Scientist: The sulfur carrier protein ThiS from Microbulbifer presents a site where acidic side chains and exposed loop backbone lie beside small hydrophobic patches. How does an antibody Fv cover those patches while giving partners to the polar groups it takes away from water?

The target is: MRIFVNGEARIVEGSPDLASLLQQMEYSGETFAVAVNGDFVPRSEYPRTQIQDGDTLDVVAPVVGG

The starting antibody is: VH: QVQLVQSGAEVKKPGSSVKVSCKASGGSIRESGISWVRQAPGQGLEWMGWIIHILGKENYAQKFQGRVIITADESSNTAYMELNSLKSEDTAVYYCAKRKRRRAGDDDDYRHLALDIWGQGTMVTVSS VL: DIVLTQTPLSLPVSLGDQASISCRSSQSYLDYGSGNNFHWYLQKPGQSPKLLIYKISNRFSGVPDRFSGSGSGTDFTLKISRVEAEDLGVYFCSQRDHRLRITFGAGTKLELK

Co-folded model of the target and the binder:
């Protein structure tokens, strides 16, 4: 499937949940925030948030120290 | 049952700035992005930008890049659009709009990305 | 950037007529994965725009079944089977890109002859 992360196309195998997808894309540190198609997704909901073809993700790392 | 209520009409001089407010009731502004759309008299709709408040992320249409600032204040549940260096061609009705919060389970309802909640509009007139 | 071209820009009708409005996109929705990004709005005189059809063909809540949407790729159509007085106004198509940026068509004014 094809998705978009911060405006860039990414090819993803299968239909992963958001937790699995973020791990595949090597988002580590657990200090980022995610919206799927403009909707904020709380970290606790990542495993039950299914990613589908054409989804747009916005992923933002928190700013350390401001 | 979410409603968006905007600030009142404004008359501005060229070169000045305007800041329009959009207060949400019946739901939080943090869950979905808020867009601003304008309409000059007798003309069509023109998207200006959006904000996803909880991410601190904005996206602006190229035409307004550098002149528009979209912000939000979670404590007052209010979004703002500020347009700087006003010209007579900025005379328009300005709308805030958002999509309804997603509901459980059904992909058809959770995959539409349309603006289904609109504010009442704010007339901004720019004249000398 | 996506460009939406609506035709006609003005559509004079008599009540009870069938009406058809076309919208052509400069980019196929297949370029960003789905048809979830194409919608129709109606703006009645003196009112804010209201969602009419979402995801190409789904009527929004409260929209009468005389409205139908269809299309694929770059070509989309809104039809009204029997125009009523409450249907008069300006119809806009819209499409969203993969960065959630929105484009509107120029509008089609449905008006009495």
């Amino acid at each position: 499937m094809r998705i978009f992360v911060n405006g860039e196309a990414r090819i993803v195998e299968g239909s992963p949940d958001l937790a699995s997808l973020l791990q595949q894309m090597e988002y580590s540190g657990e200090t980022f925030a995610v919206a799927v198609n403009g909707d904020f997704v709380p970290r606790s909901e990542y495993p039950r948030t299914q990613i589908q073809d054409g989804d747009t993700l916005d992923v933002v790392a928190p700013v350390v120290g401001g | 049952q979410v409603q968006l209520v905007q600030s009142g009409a404004e008359v501005k001089k060229p070169g000045s700035s305007v800041k329009v407010s959009c207060k949400a009731s019946g739901g939080s502004i943090r869950e979905s992005g808020i867009s601003w759309v304008r309409q000059a008299p007798g003309q069509g709709l023109e998207w200006m930008g959006w904000i996803i408040h909880i991410l601190g992320k904005e996206n602006y249409a190229q035409k307004f890049q550098g002149r528009v600032i979209i912000t939000a204040d979670e404590s007052s549940n209010t979004a703002y659009m500020e347009l700087n260096s006003l010209k007579s061609e900025d005379t328009a009705v300005y709308y805030c709009a958002k999509r309804k919060r997603r509901r459980a389970g059904d992909d058809d309802d959770y995959r539409h990305l349309a603006l289904d909640i609109w504010g009442q509009g704010t007339m901004v007139t720019v004249s000398s | 950037d996506i460009v939406l071209t609506q035709t006609p820009l003005s559509l004079p009708v008599s009540l009870g007529d069938q009406a058809s409005i076309s919208c052509r996109s400069s980019q196929s929705y297949l370029d960003y994965g789905s048809g979830n990004n194409f919608h129709w709005y109606l703006q009645k005189p003196g009112q804010s725009p209201k969602l009419l059809i979402y995801k190409i063909s789904n009527r929004f809540s409260g929209v009468p079944d005389r409205f139908s949407g269809s299309g694929s790729g770059t070509d989309f159509t809104l039809k009204i089977s029997r125009v009523e007085a409450e249907d008069l106004g300006v119809y806009f198509c819209s499409q969203r890109d993969h960065r959630l940026r929105i484009t509107f068509g120029a509008g089609t004014k449905l008006e009495l002859k």

Colleague: Every structure and outcome here is a computational prediction, with no assay behind it. Numbering runs sequentially along each chain, and antibody residues are marked heavy or light.

Scientist: Will phenylalanine in place of light Tyr32 and arginine in place of light Leu100 let the binder engage the target more strongly?

Colleague: No, about as strongly, by prediction. In CDR-L3, arginine trades leucine's packing on target Thr56 for a hydrogen bond and adds a salt bridge to Asp58. In CDR-L1, phenylalanine only grazes target Phe4, where tyrosine packs. These effects may cancel, and the starting design remains the baseline.

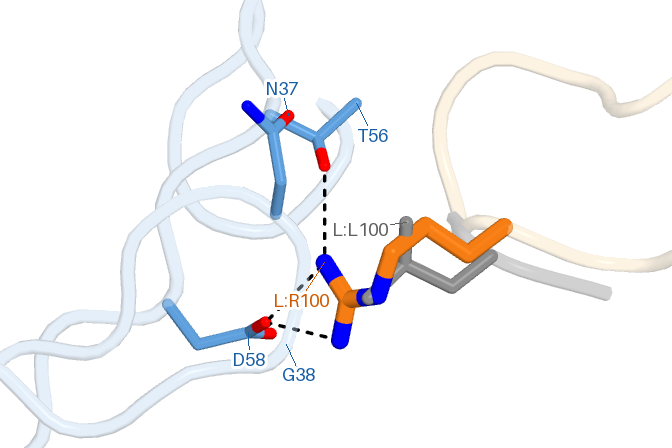
Arginine in place of light Leu100, with the old side chain gray, the new one orange, and target Asn37, Gly38, Thr56 and Asp58 blue. Only one of the repeated predictions is pictured each time, with dashes for its possible hydrogen bonds; the discussion ignores those that don't recur across predictions.

Scientist: How would you classify the effect on binding of glycine in place of heavy Arg111 and proline in place of light Leu100?

Colleague: Greatly decreased, in the prediction. Heavy Arg111, in CDR-H3, pairs with target Asp55 and hydrogen-bonds to Gln52 and the Gln50 backbone. Glycine loses all that, while proline gives up leucine's contact with target Asn37 and Thr56. Either loss could matter.

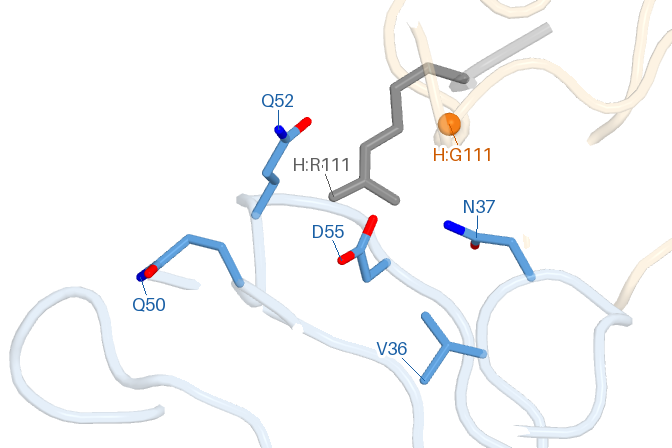
Glycine in place of heavy Arg111, with target Asn37, Gln50, Gln52 and Asp55.

Scientist: Assume serine in place of heavy Gly33 and leucine in place of light Asp31. Is binding predicted to drop?

Colleague: No, it's predicted to rise. Serine preserves the CDR-H1 backbone hydrogen bond to target Gly38. Leucine's backbone bonds to target Arg2, which aspartate only brushes. That may explain the gain, though neither mutation is isolated. This design becomes the baseline.

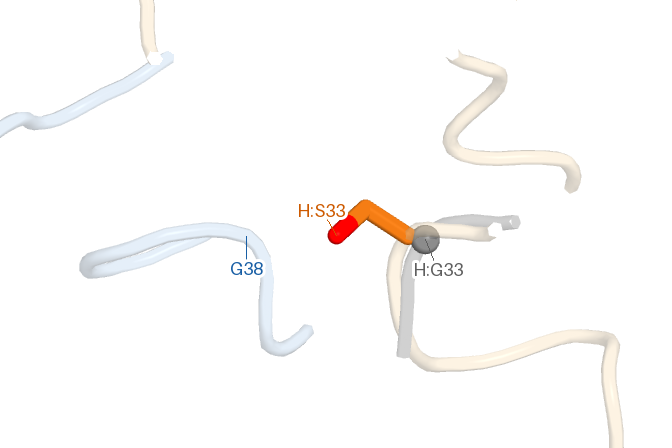
Serine in place of heavy Gly33, with target Gly38.

Scientist: Is binding favoured by asparagine in place of heavy Ile52, proline in place of heavy Arg111, valine in place of heavy Leu113 and phenylalanine in place of light Leu31?

Colleague: It's predicted to be disfavoured. Proline removes the salt bridge to target Asp55, the shorter valine scarcely reaches Asn37, and phenylalanine loses the backbone bond to Arg2. In CDR-H2, asparagine exchanges packing against target Ala35 and Gly38 for a hydrogen bond to the Gly38 backbone. New polar contacts elsewhere apparently fail to compensate.

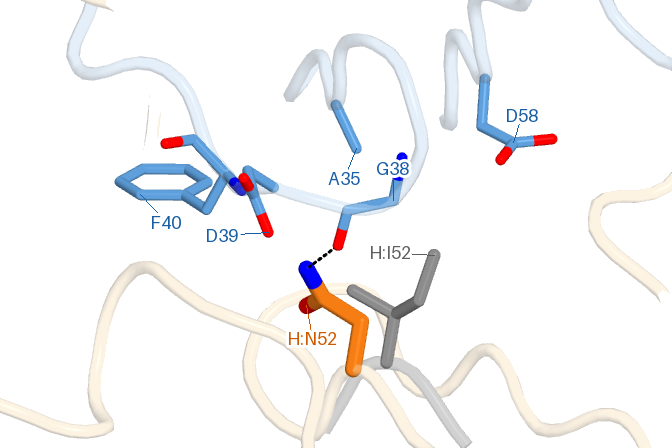
Asparagine in place of heavy Ile52, with target Ala35, Gly38 and Asp39.

Scientist: Take lysine in place of heavy Arg111, valine in place of light Leu31, glutamate in place of light Gly33 and threonine in place of light Leu100. Does that weaken binding?

Colleague: Yes, it's expected to. Lysine keeps the charge but loses target Gln52 and Asp55, suggesting that arginine's reach and flat guanidinium group matter. Glutamate gains a backbone bond to target Asp53 but brings like charges together. Valine loses the bond to target Arg2, and threonine retains Thr56 but not Asn37.

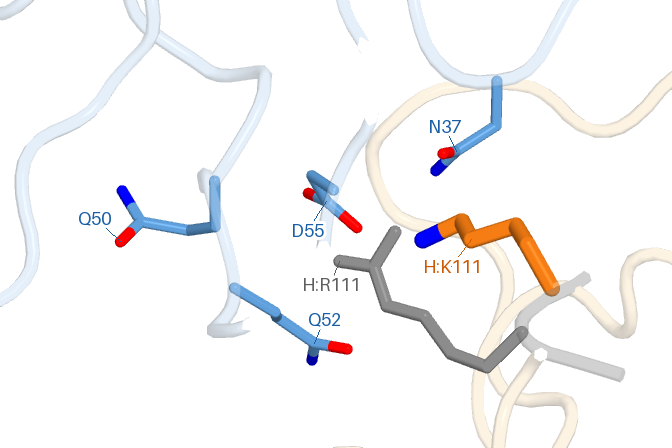
Lysine in place of heavy Arg111, with target Gln50, Gln52 and Asp55.

Scientist: Asparagine in place of heavy Ser33, lysine in place of heavy Arg102, leucine in place of light Gly33 and arginine in place of light Leu100: keep or toss?

Colleague: Toss; predicted binding worsens. Leucine adds packing on target Phe4 and Gly54, arginine again pairs with Asp58, and lysine preserves the backbone bond to Asp39. However, asparagine loses the backbone bond to target Gly38, and light His98 loses its own to target Thr56. Those bonds may outweigh the additions.

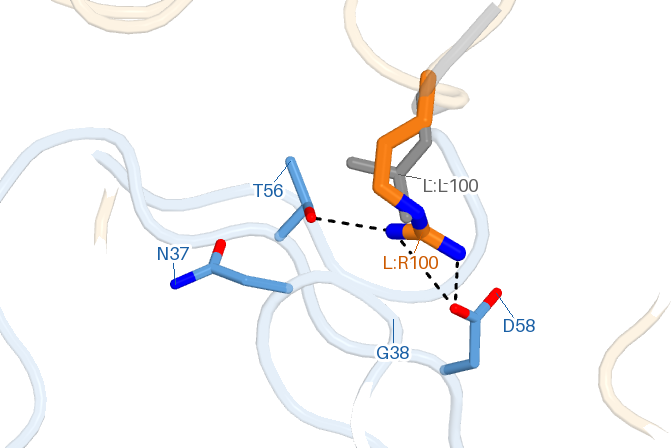
Arginine in place of light Leu100, with target Asn37, Gly38, Thr56 and Asp58.

Scientist: Will glutamine in place of heavy Arg99 and tyrosine in place of light His98 make the binder engage more strongly?

Colleague: No, about as strongly, as modelled. Glutamine still bonds to the target Asn37 backbone and replaces the Asp39 salt bridge with a hydrogen bond. Tyrosine, like histidine, lies against target Phe4 and Gly7. Both seem adequate substitutes, but the baseline stands.

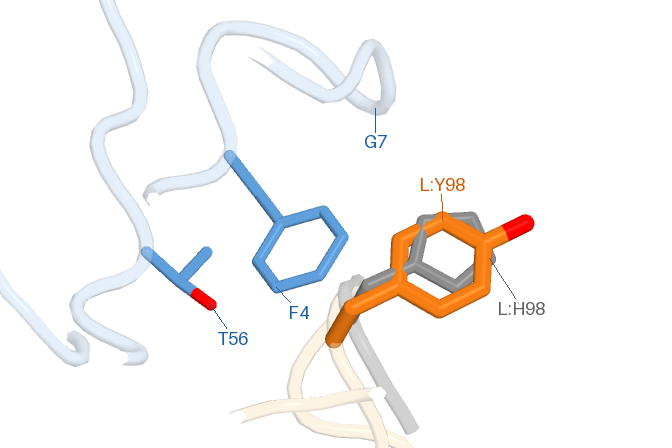
Tyrosine in place of light His98, with target Phe4, Gly7 and Thr56.

Scientist: Classify the effect of valine in place of heavy Leu55, glycine in place of heavy Ala104, isoleucine in place of heavy Leu113 and phenylalanine in place of light Leu100.

Colleague: Computed binding is sharply decreased. Heavy Leu55 spans target Ala33, Ala35, Asp58 and Val60 on the strands, whereas valine reaches only Ala33 and Val60. Glycine loses alanine's contact with target Arg48, while isoleucine and phenylalanine both retain Asn37. Lost packing is a plausible cause, but no single mutation can be blamed.

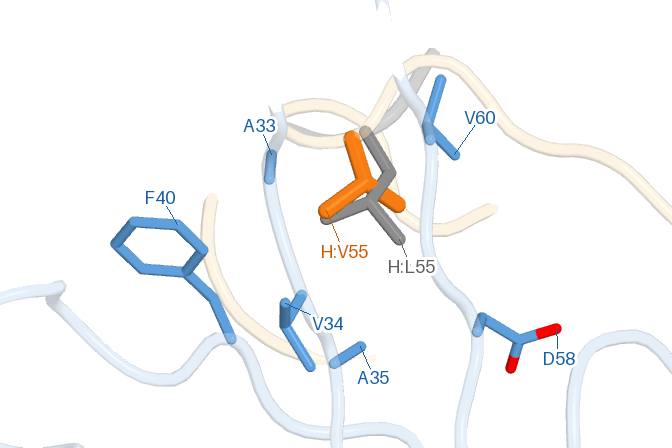
Valine in place of heavy Leu55, with target Ala33, Ala35, Asp58 and Val60.

Scientist: Assume lysine in place of heavy Arg99, proline in place of heavy Ala104, glutamate in place of heavy Tyr110 and glutamine in place of light Leu31. Is binding predicted to drop?

Colleague: No, it's predicted to rise. Lysine keeps arginine's bonds to target Asn37 and Asp39 and adds packing on Asn37. Proline reaches target Glu45, in a helix, as well as Arg48, and may stiffen CDR-H3. Heavy position 110 has no lasting contact before or after, and glutamine loses the bond to target Arg2. The gain belongs to the whole set, which enters the baseline.

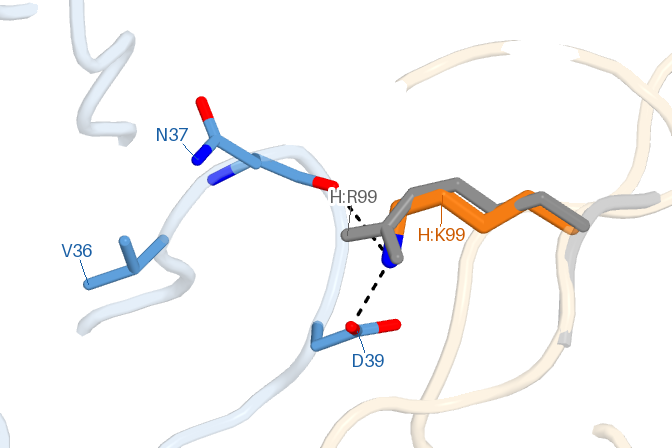
Lysine in place of heavy Arg99, with target Val36, Asn37 and Asp39.

Scientist: Do lysine in place of heavy Arg101 and glutamine in place of heavy Arg102 favour or disfavour binding?

Colleague: Neither, by prediction. Lysine loses a hydrogen bond to the target Phe40 backbone but still rests on Asp39. Glutamine keeps the bond to target Asp39, which uses the binder's backbone and needs no charge. The baseline is unchanged.

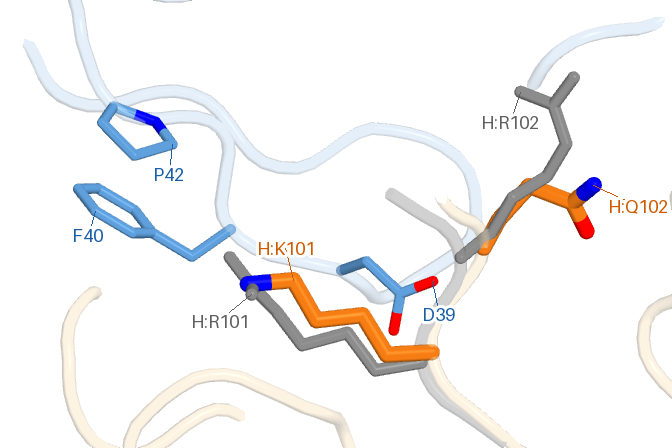
Lysine in place of heavy Arg101 and glutamine in place of heavy Arg102, with target Asp39, Phe40 and Pro42.

Scientist: Does binding weaken with tyrosine in place of heavy Lys99, threonine in place of heavy Arg111, methionine in place of light His98 and asparagine in place of light Arg99?

Colleague: Yes, severely, in the prediction. The heavy mutations remove the salt bridges to target Asp39 and Asp55. The light mutations loosen contact with target Gly7, although methionine still covers Phe4. Leaving those acids without their positive partners probably contributes.

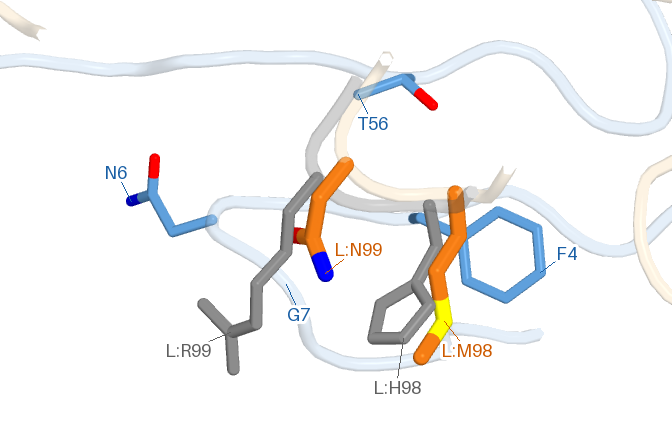
Methionine in place of light His98 and asparagine in place of light Arg99, with target Phe4, Gly7 and Thr56.

Scientist: Glutamine in place of heavy Arg102 and proline in place of light His98: keep or toss?

Colleague: Either; modelled binding is about the same. Proline preserves the packing against target Phe4 and Gly7, so an aromatic ring seems unnecessary. Glutamine loses the backbone bond to target Asp39 here, but heavy Ser32 gains a hydrogen bond to that acid. Neither mutation is carried forward.

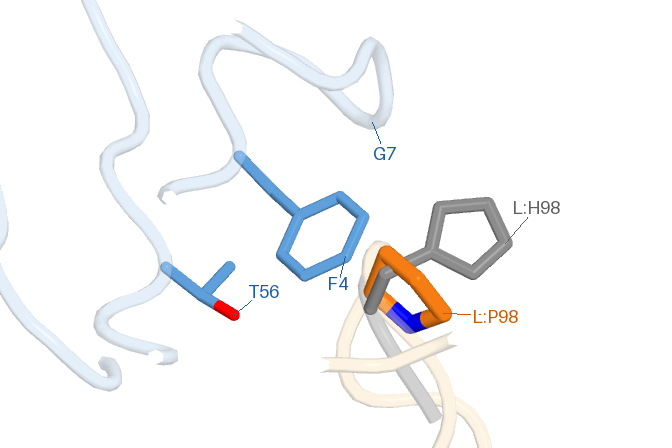
Proline in place of light His98, with target Phe4, Gly7 and Thr56.

Scientist: Will tyrosine in place of light Leu30 and phenylalanine in place of light Gly33 give stronger engagement?

Colleague: No, it's expected to be similar. Neither ring settles against the target, and leucine's backbone bond to target Arg2 disappears at little apparent cost. The baseline stays.

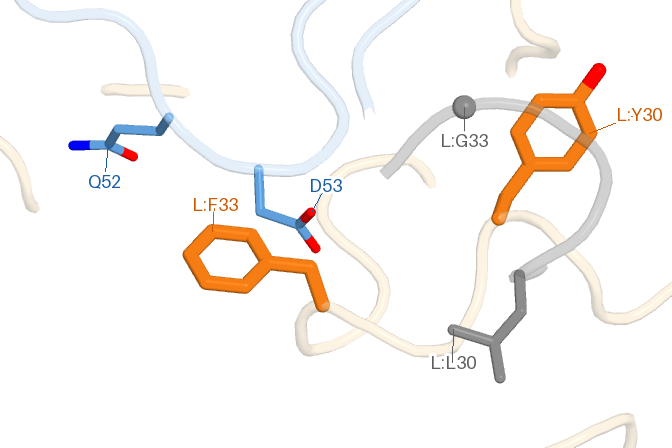
Tyrosine in place of light Leu30 and phenylalanine in place of light Gly33, with target Gln52 and Asp53 and the old binder overlaid on the new pose.

Scientist: Classify the effect of methionine in place of heavy Leu55 and tyrosine in place of heavy Pro104.

Colleague: Predicted binding is essentially unchanged. Long, flexible methionine covers leucine's patch plus target Val34 and Phe40. Tyrosine meets target Val36 and Asn37 instead of Glu45 and Arg48. The altered packing brings no net gain, so the baseline holds.

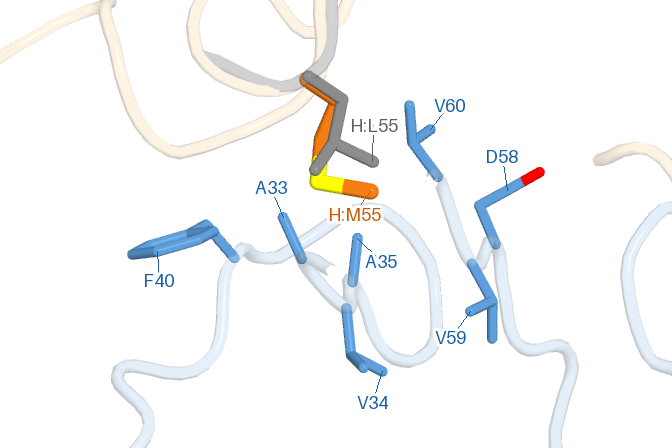
Methionine in place of heavy Leu55, with target Ala33, Val34, Ala35, Phe40, Asp58 and Val60.

Scientist: Assume leucine in place of heavy Ile52 and glycine in place of light Arg99. Is binding predicted to drop?

Colleague: Yes, it's predicted to drop. Leucine touches target Gly38 as isoleucine does, while glycine gives up arginine's contact with Gly7. That loss or a looser CDR-L3 could be responsible, though leucine's different branching can't be excluded.

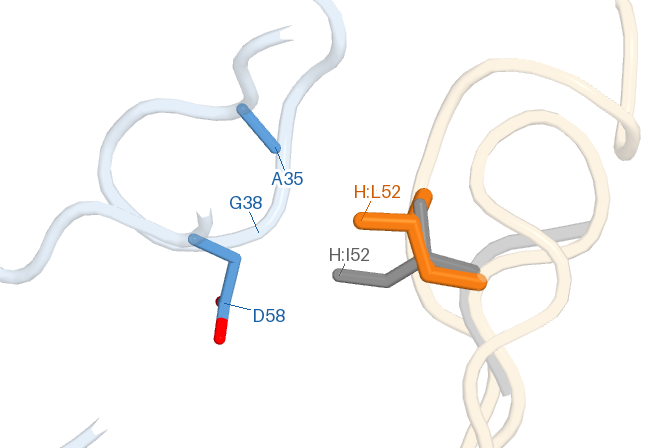
Leucine in place of heavy Ile52, with target Ala35, Gly38 and Asp58.

Scientist: Which design is best overall?

Colleague: The one carrying heavy Ser33, Lys99, Pro104 and Glu110 with light Gln31. It is predicted to bind better than the start, with moderate confidence in its interface.

Its sequence is: VH: QVQLVQSGAEVKKPGSSVKVSCKASGGSIRESSISWVRQAPGQGLEWMGWIIHILGKENYAQKFQGRVIITADESSNTAYMELNSLKSEDTAVYYCAKKKRRRPGDDDDERHLALDIWGQGTMVTVSS VL: DIVLTQTPLSLPVSLGDQASISCRSSQSYLQYGSGNNFHWYLQKPGQSPKLLIYKISNRFSGVPDRFSGSGSGTDFTLKISRVEAEDLGVYFCSQRDHRLRITFGAGTKLELK

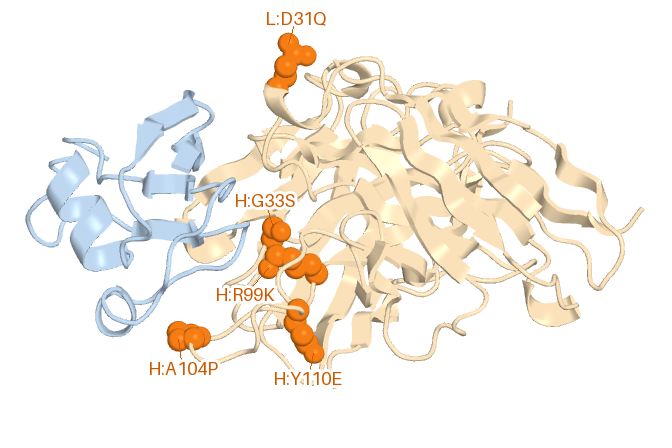
The final complex, with the target pale blue, the binder pale orange and side chains that differ from the start as orange spheres.

Scientist: What does this target want from a binder?

Colleague: The predictions favour positive partners for its acids: heavy Arg111 for target Asp55, heavy Lys99 for target Asp39, and heavy Lys57, never varied, for target Asp58. They also favour a small residue at heavy 33, preserving backbone pairing with target Gly38.

For packing, they favour leucine or methionine at heavy 55 across the target strands, isoleucine at heavy 52, and leucines at heavy 113 and light 100 beside target Asn37. Light 98, heavy 102 and much of CDR-L1 look more tolerant.

Because the mutations come in groups, these preferences are inferences. They argue against replacing heavy Arg111, even with lysine, shortening the side chains that pack, or sacrificing the backbone bond to target Gly38 for added contact elsewhere.